Mutating a minibinder against an ASCH domain-containing protein

The target, an ASCH domain-containing protein or one domain of it: MKIKVNNTEVEAYKLLMRKPYAEAIANGSKTVEIRDFSDFYHKMFVDKEKEKTFNKYLENPDGSMGIDDIVREDITYIRFTNYNQSWHLDVEIYPPHIISPADEEDVKFVRESYGFNELDEEPAKFKNLTDEDEVPMIFAIPIARVINRENI

The starting 80-residue binder: MLGEFESREELMRVAASMPPEEAKNLLAEVLSQREGGFSTEKTEVQRKARRARRILKELSKELGTDVYRAAAERRVERMR

A model of the two together, with the target as the first chain:
């Protein structure tokens, strides 16, 4: 969809959000949006060719790539809204990070990089996991700035 | 989870009134806006991400240097 940024029309993705979370983004208290590492968001945020390159890299990793290197960097603008579009909040984002809320290193990373402390208590909830395949994975979408707002 | 809707029935009624692709996206977004936890679902995309995380964290420990968050940290540095 098209939104206006400084008298220029740009492409934006439309995502649903509960209004209180969007209000927190608008007032600056929420610096990162969280989405599941699901098929839906994987299709949206992951570049298939970068993912192929990364999978090949994992056969002989040397420190030159991290998991975040698979994300698309061409998604810059998002319109957050509700299902009947009675309000909206347009934002610029930085490219998403792929993290685990169970991982203290990841939680520290988003806290220090973006001031996002909403995951600080999460690692304690997962300390009793006995199956490594149960660690949750998510997209952390940093909010760079608010562009437009309507009825919010 | 149903914040913008009064009930699950209302959500399903709205989804039924839109094109199938839009309905699928609505349900995925509403259901993915979770309260109380994170998914431990064993999808193929989740499994691959968990494996990548394990490989890179183990290598970081073996090498004594960060190869897990390094790319993300470089990206944050460029934005400053």
């Amino acid at each position: 969809m098209k939104i206006k940024v400084n008298n220029t029309e740009v492409e934006a993705y439309k995502l649903l959000m509960r209004k209180p979370y969007a209000e927190a983004i608008a007032n600056g208290s929420k610096t990162v949006e969280i989405r599941d590492f699901s098929d839906f968001y994987h299709k949206m945020f992951v570049d298939k060719e970068k993912e192929k390159t990364f999978n090949k890299y994992l056969e002989n990793p040397d420190g030159s790539m991290g998991i975040d290197d698979i994300v698309r960097e061409d998604i810059t603008y998002i319109r957050f809204t509700n299902y009947n579009q009675s309000w909206h909040l347009d934002v610029e984002i930085y490219p998403p990070h792929i993290i685990s809320p169970a991982d203290e290193e990841d939680v520290k990373f988003v806290r220090e990089s973006y001031g996002f402390n909403e995951l600080d208590e999460e690692p304690a909830k997962f300390k009793n996991l006995t199956d490594e395949d149960e660690v949750p994975m998510i997209f952390a979408i940093p909010i760079a700035r608010v562009i437009n707002r309507e009825n919010i | 989870m149903l914040g913008e809707f009064e009930s699950r029935e209302e959500l399903m009624r709205v989804a039924a009134s839109m094109p199938p692709e839009e309905a699928k996206n609505l349900l995925a977004e509403v259901l993915s806006q979770r309260e109380g936890g994170f998914s431990t679902e064993k999808t193929e995309v989740q499994r691959k991400a968990r494996r990548a995380r394990r490989i890179l964290k183990e290598l970081s420990k073996e090498l004594g240097t960060d190869v897990y968050r390094a790319a993300a940290e470089r990206r944050v540095e460029r934005m400053r």

Binder helix 2 lies against target L16 and F40. Helix 3 crosses target F37, M137 and F54, beside an acidic loop around D133, while helix 4 covers target F109. All structures and outcomes here come from a structural model, so they are plausible predictions rather than measurements. Each step mutates the current lead, the best binder so far.

1. Q: Do P19D, E29Q, E35D and A49M raise binding? A: They don't; predicted binding is flat, and the starting design remains the current lead. Binder Q29 preserves glutamate's hydrogen bond to the target L16 backbone. Binder M49 reaches target I67 and I98, but the shorter D35 loses the salt bridge to target R18.

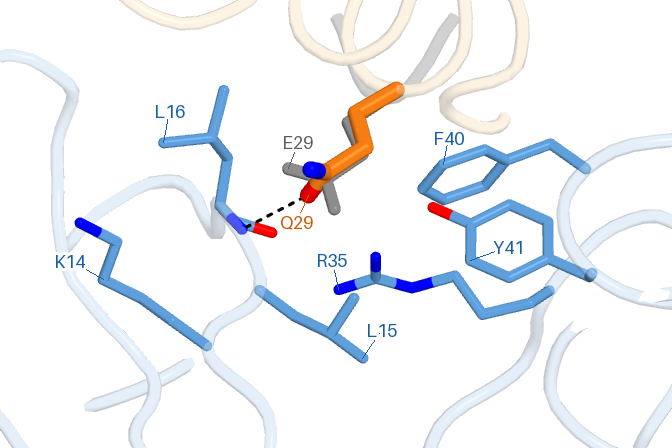
E29Q near target L16 and F40, with the old side chain gray, the new one orange and target residues blue. The close-ups each come from a single predicted structure, whose polar contacts are dashed; only those that persist from model to model count as bonds in the text.

2. Q: Is E4M with A49M a neutral change? A: Yes, it is predicted to be neutral. Binder loop residue 4 trades side-chain contact with target N82 and Y83 for L16, M17 and R18, while its backbone bonds to that of target Y83.

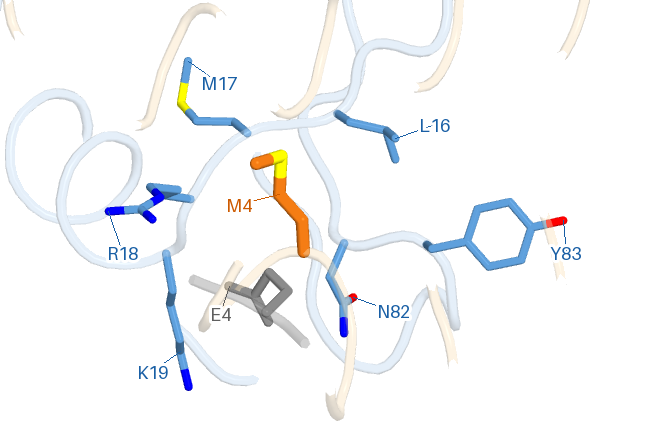
E4M among target L16, M17, R18 and Y83.

3. Q: Plainly, do Q46F and A49M help or harm binding? A: Neither, really, in the model. On binder helix 3, phenylalanine still touches target F37 and M137 but cannot make glutamine's hydrogen bonds to their backbones. The longer binder M49 may compensate.

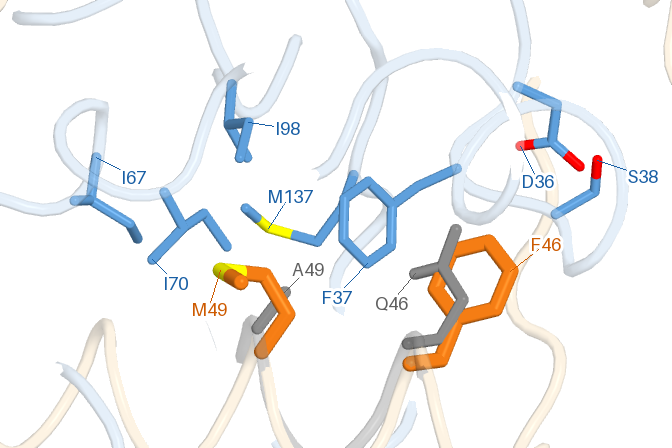
Q46F and A49M beside target F37, I67, I98 and M137.

4. Q: Would A49L and D66N be worth keeping? A: Not especially; computed binding barely changes. Binder L49 reaches target I67 and I98, and binder N66 replaces a like-charge approach to target E105 with a hydrogen bond. These favorable-looking contacts leave the flat result unexplained.

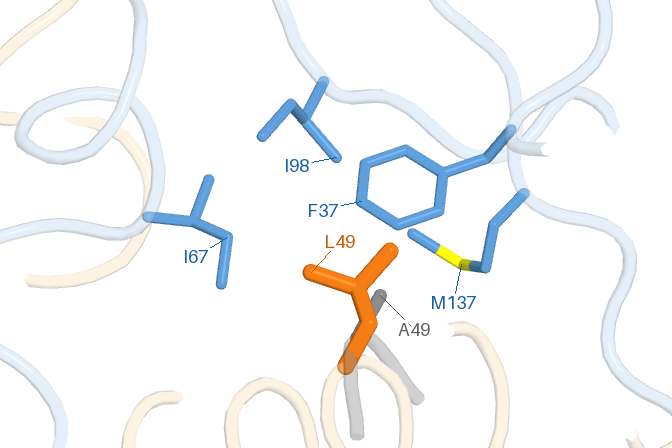
A49L among target F37, I67, I98 and M137.

5. Q: Do L26V, E29K, L56V and L59V raise binding? A: They don't; they lower predicted binding. Binder K29 loses the target L16 backbone bond and brings positive charge near target R35. The smaller binder V56 keeps target F54 but gives up L58 and G66. Either loss could matter.

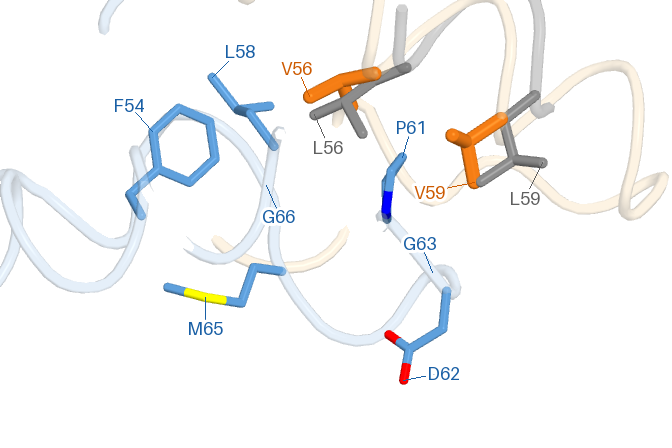
L56V and L59V near target F54, L58 and P61.

6. Q: Is E35D with A49M neutral for binding? A: Yes, the model finds it neutral. Binder D35 again drops the salt bridge to target R18, while methionine reaches target I67 and I98. Extra hydrophobic contact there seems to buy little, unless the effects cancel.

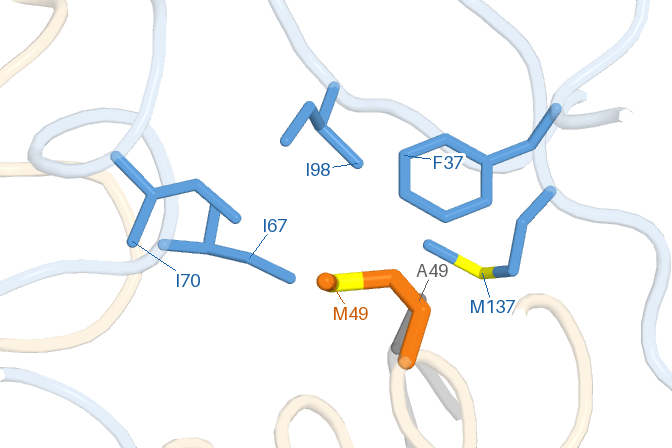
A49M beside target F37, I67 and I98.

7. Q: Do V45H, A52N, V67W and E73I help or harm? A: They harm predicted binding. Binder H45 gains a hydrogen bond to target D39, and binder W67 spreads over target P61 to G63. However, binder I73 only grazes target F109, and binder N52 puts a polar amide against hydrophobic target F54 and L58, both possible costs.

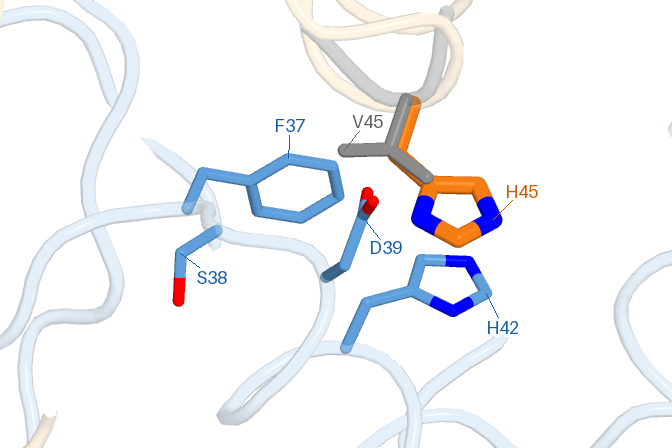
V45H near target F37, D39 and H42.

8. Q: Would E4D, V14L, Q46H and L56F be worth adopting? A: No, modelled binding declines. Binder F56 extends to target Y57 and M65, but binder D4 loses target Y83, and binder H46 exchanges its hold on target M137 for a bond to D36. No single culprit is isolated.

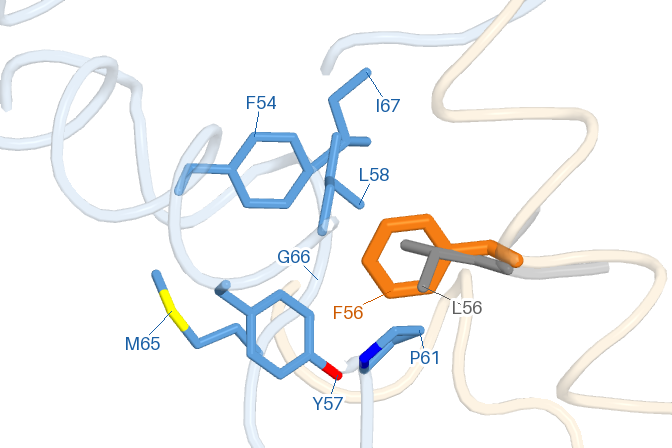
L56F among target F54, Y57, L58 and M65.

9. Q: Do R50V and L59R raise binding? A: They do in the prediction, and this becomes the current lead. On binder helix 3, R59 keeps leucine's contact with target P61 and adds hydrogen bonds to its backbone and to target N60. That may outweigh valine's loss of bonds to the target D133 and V135 backbones.

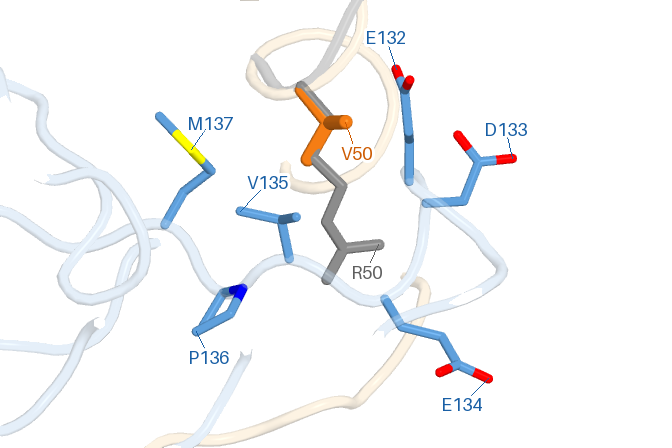
R50V beside target D133, V135 and M137.

10. Q: Is V14I with Y68F a neutral change? A: No, it is predicted to be strongly detrimental. Binder I14 still meets target Y83, but F68, in the loop before helix 4, lacks the hydroxyl that bonds to target D106 and keeps only faint contact. That hydroxyl is the likelier cause.

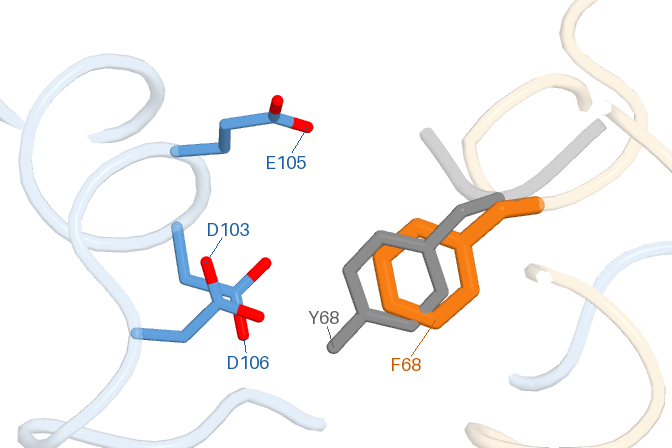
Y68F near target D103, E105 and D106.

11. Q: Do Q33M, E35D, R47Q and V50R help or harm? A: They help computed binding, and all are carried forward. Binder loop residue M33 settles against target L16 and R35, where glutamine was hardly engaged. Binder Q47 meets target D133, and the restored R50 regains its bonds to the target D133 and V135 backbones. The credit cannot be divided.

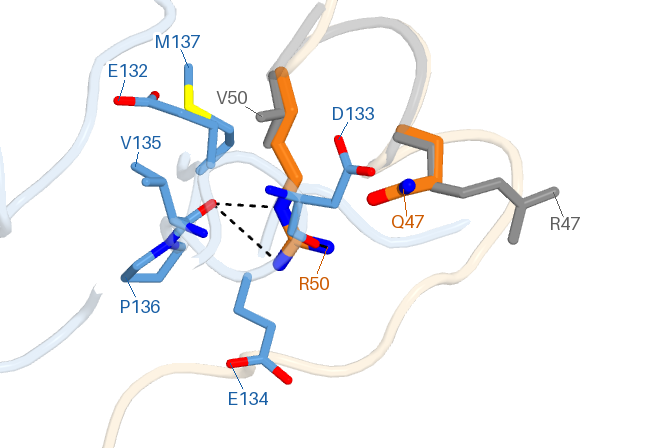
V50R and R47Q beside target D133, E134 and V135.

12. Q: Would M1F and S39Q be worth keeping? A: Not especially; predicted binding hardly moves. Binder residue 1 only brushes target R18 either way. Binder loop residue Q39 rests against target D36, but the backbone bond from binder S32 to that residue disappears.

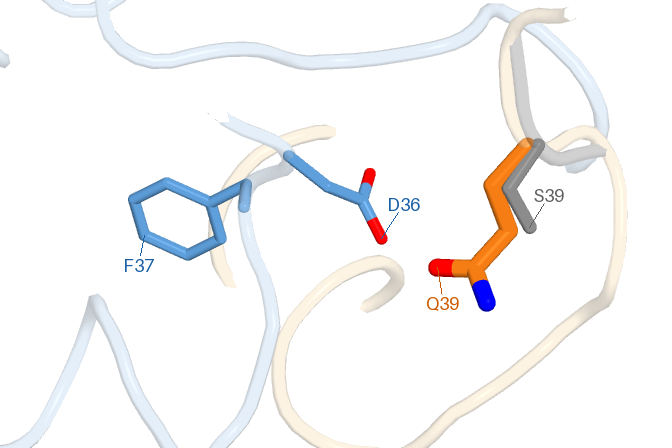
S39Q next to target D36 and F37.

13. Q: Do S32G and Q46K raise binding? A: They do in the model, giving a new current lead. Binder K46 trades glutamine's hydrogen bonds for a salt bridge with target D36, while lying against target F37. Binder G32 sheds serine's side-chain contacts but retains the backbone bond to target D36. Charge pairing plausibly contributes, though neither mutation is tested alone.

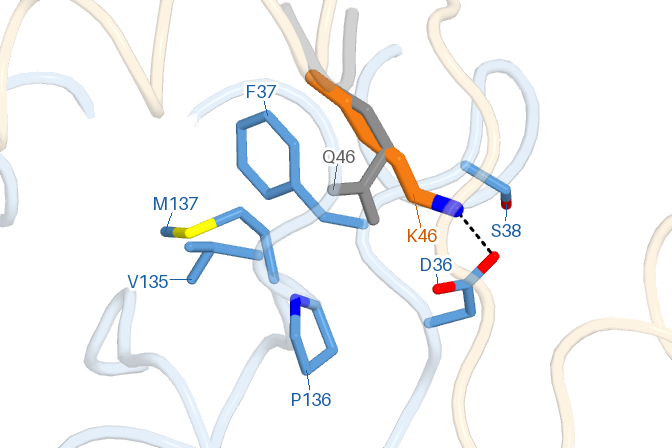
Q46K near target D36, F37 and M137.

14. Q: Is R50E with R75K neutral for binding? A: Yes, neutral as computed. Binder E50 loses arginine's bonds to the target's acidic loop. On binder helix 4, K75 swaps hydrogen bonds with target P95, P96 and H97 for salt bridges with D69 and E73, perhaps offsetting that loss.

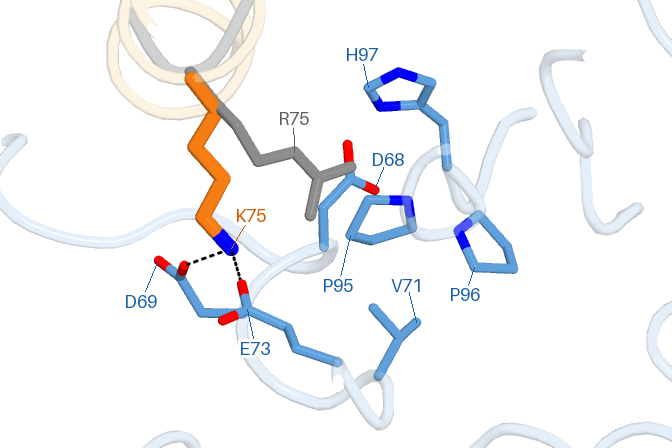
R75K among target D69, E73, P95 and H97.

15. Q: Do V14Y and R59Y help or harm? A: They harm predicted binding severely. Binder Y59 keeps the bond to target P61 but loses the one to N60. On binder helix 1, the bulkier Y14 still touches target Y83, while binder E4 and M18 lose interactions with it, suggesting crowding.

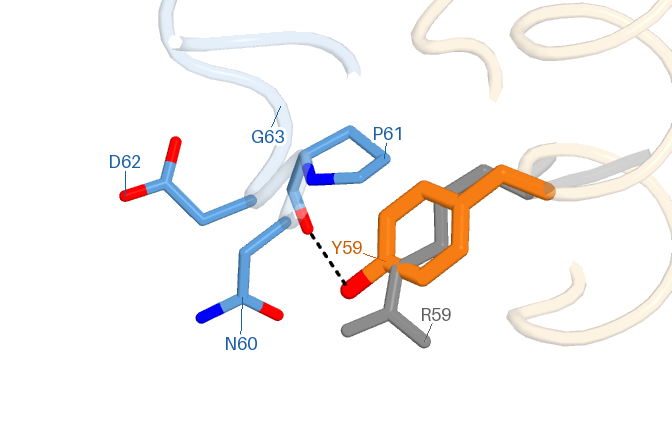
R59Y beside target N60, P61 and D62.

16. Q: Would D66F, A72L, R74L and M79V be worth adopting? A: No, modelled binding falls sharply. Binder L74 loses arginine's bond to the target G63 backbone, and both it and binder F66 are hydrophobic with no stable target partner. Binder L72 still meets target F109, though its bulk may fit less well than alanine.

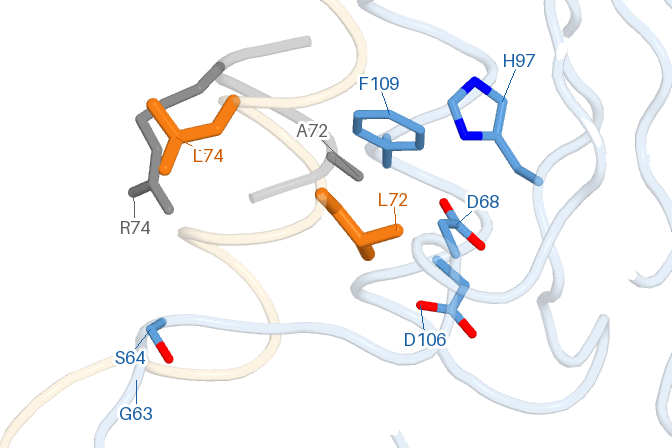
A72L and R74L near target G63 and F109.

17. Q: Do R34E, F38I, A71G and V76L raise binding? A: They don't; predicted binding drops. Reversing the charge at binder loop position 34 breaks salt bridges with target E118 and E122, and a new one with target K30 may not repay that. Binder I38 also loses target L119 and I138, while binder G71 and L76 let go of target M65 and F109, respectively.

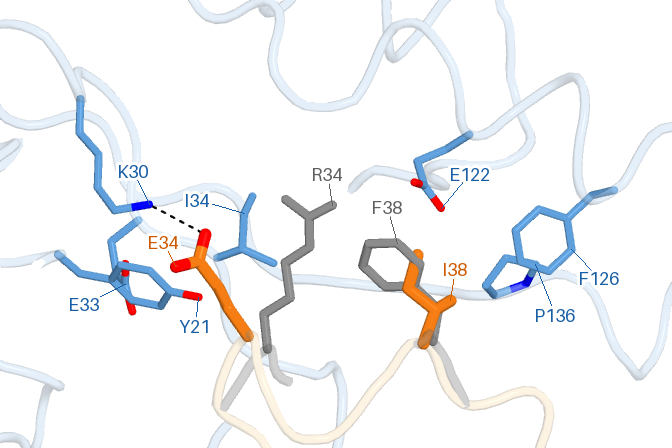
F38I and R34E among target K30, E122, F126 and P136.

18. Q: Is E29F with K46N a neutral change? A: No, the model finds it detrimental. On binder helix 2, the F29 ring cannot hydrogen-bond to the target L16 backbone, and the short, uncharged N46 on helix 3 forfeits the salt bridge with target D36. Both losses may contribute.

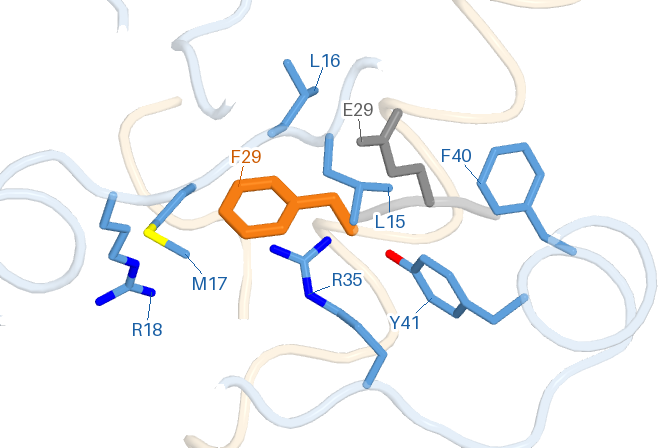
E29F near target L16, M17 and F40.

19. Q: Do E4H, N25S, E29D and A49L help or harm? A: They harm computed binding. Binder H4 loses target N82 and Y83. The shorter binder D29 pairs with target R35 and Y41 instead of L16 and F40. New contacts from binder S25 and L49 apparently fail to compensate.

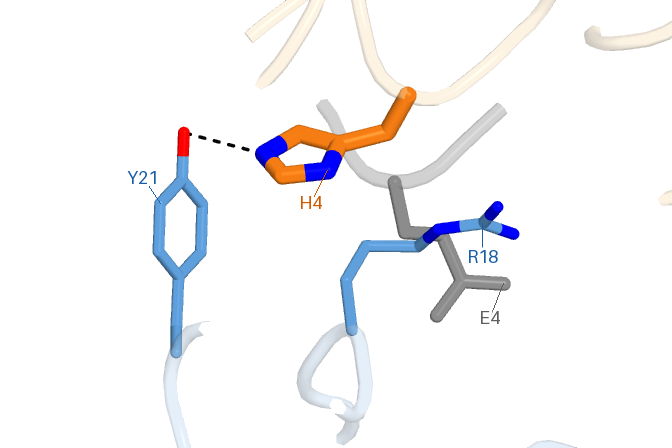
E4H near target R18 and Y21, with the old binder laid onto the new pose.

The best design comes from step 13 and is predicted to bind far better than the start, with a confidently modelled interface. It carries S32G, Q33M, E35D, Q46K, R47Q and L59R.

Its sequence: MLGEFESREELMRVAASMPPEEAKNLLAEVLGMRDGGFSTEKTEVKQKARRARRILKERSKELGTDVYRAAAERRVERMR

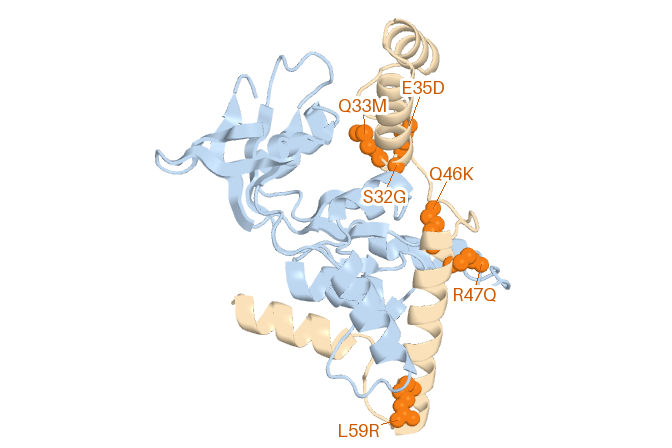
The final complex, with the target pale blue, the binder pale orange and side chains that differ from the start as orange spheres.

The predictions favor a binder that meets this target's acidic patches with positive charges and hydrogen-bond donors: R34 for target E118 and E122, K46 for target D36, and Y68 for target D106. They also favor arginine at 59 for target N60 and P61, and glutamate or glutamine at 29 to reach the target L16 backbone. Hydrophobic contact comes from binder M33, F38 and L56. Since every step combines mutations, these assignments are inferences.

Binder position 50 appears tolerant, and enlarging A49 brings no evident gain. The predictions argue against reversing the charge at binder 29 or 34, removing the Y68 hydroxyl, enlarging V14 beside target Y83, or replacing helix 4's charged E73 and R74 with hydrophobic side chains.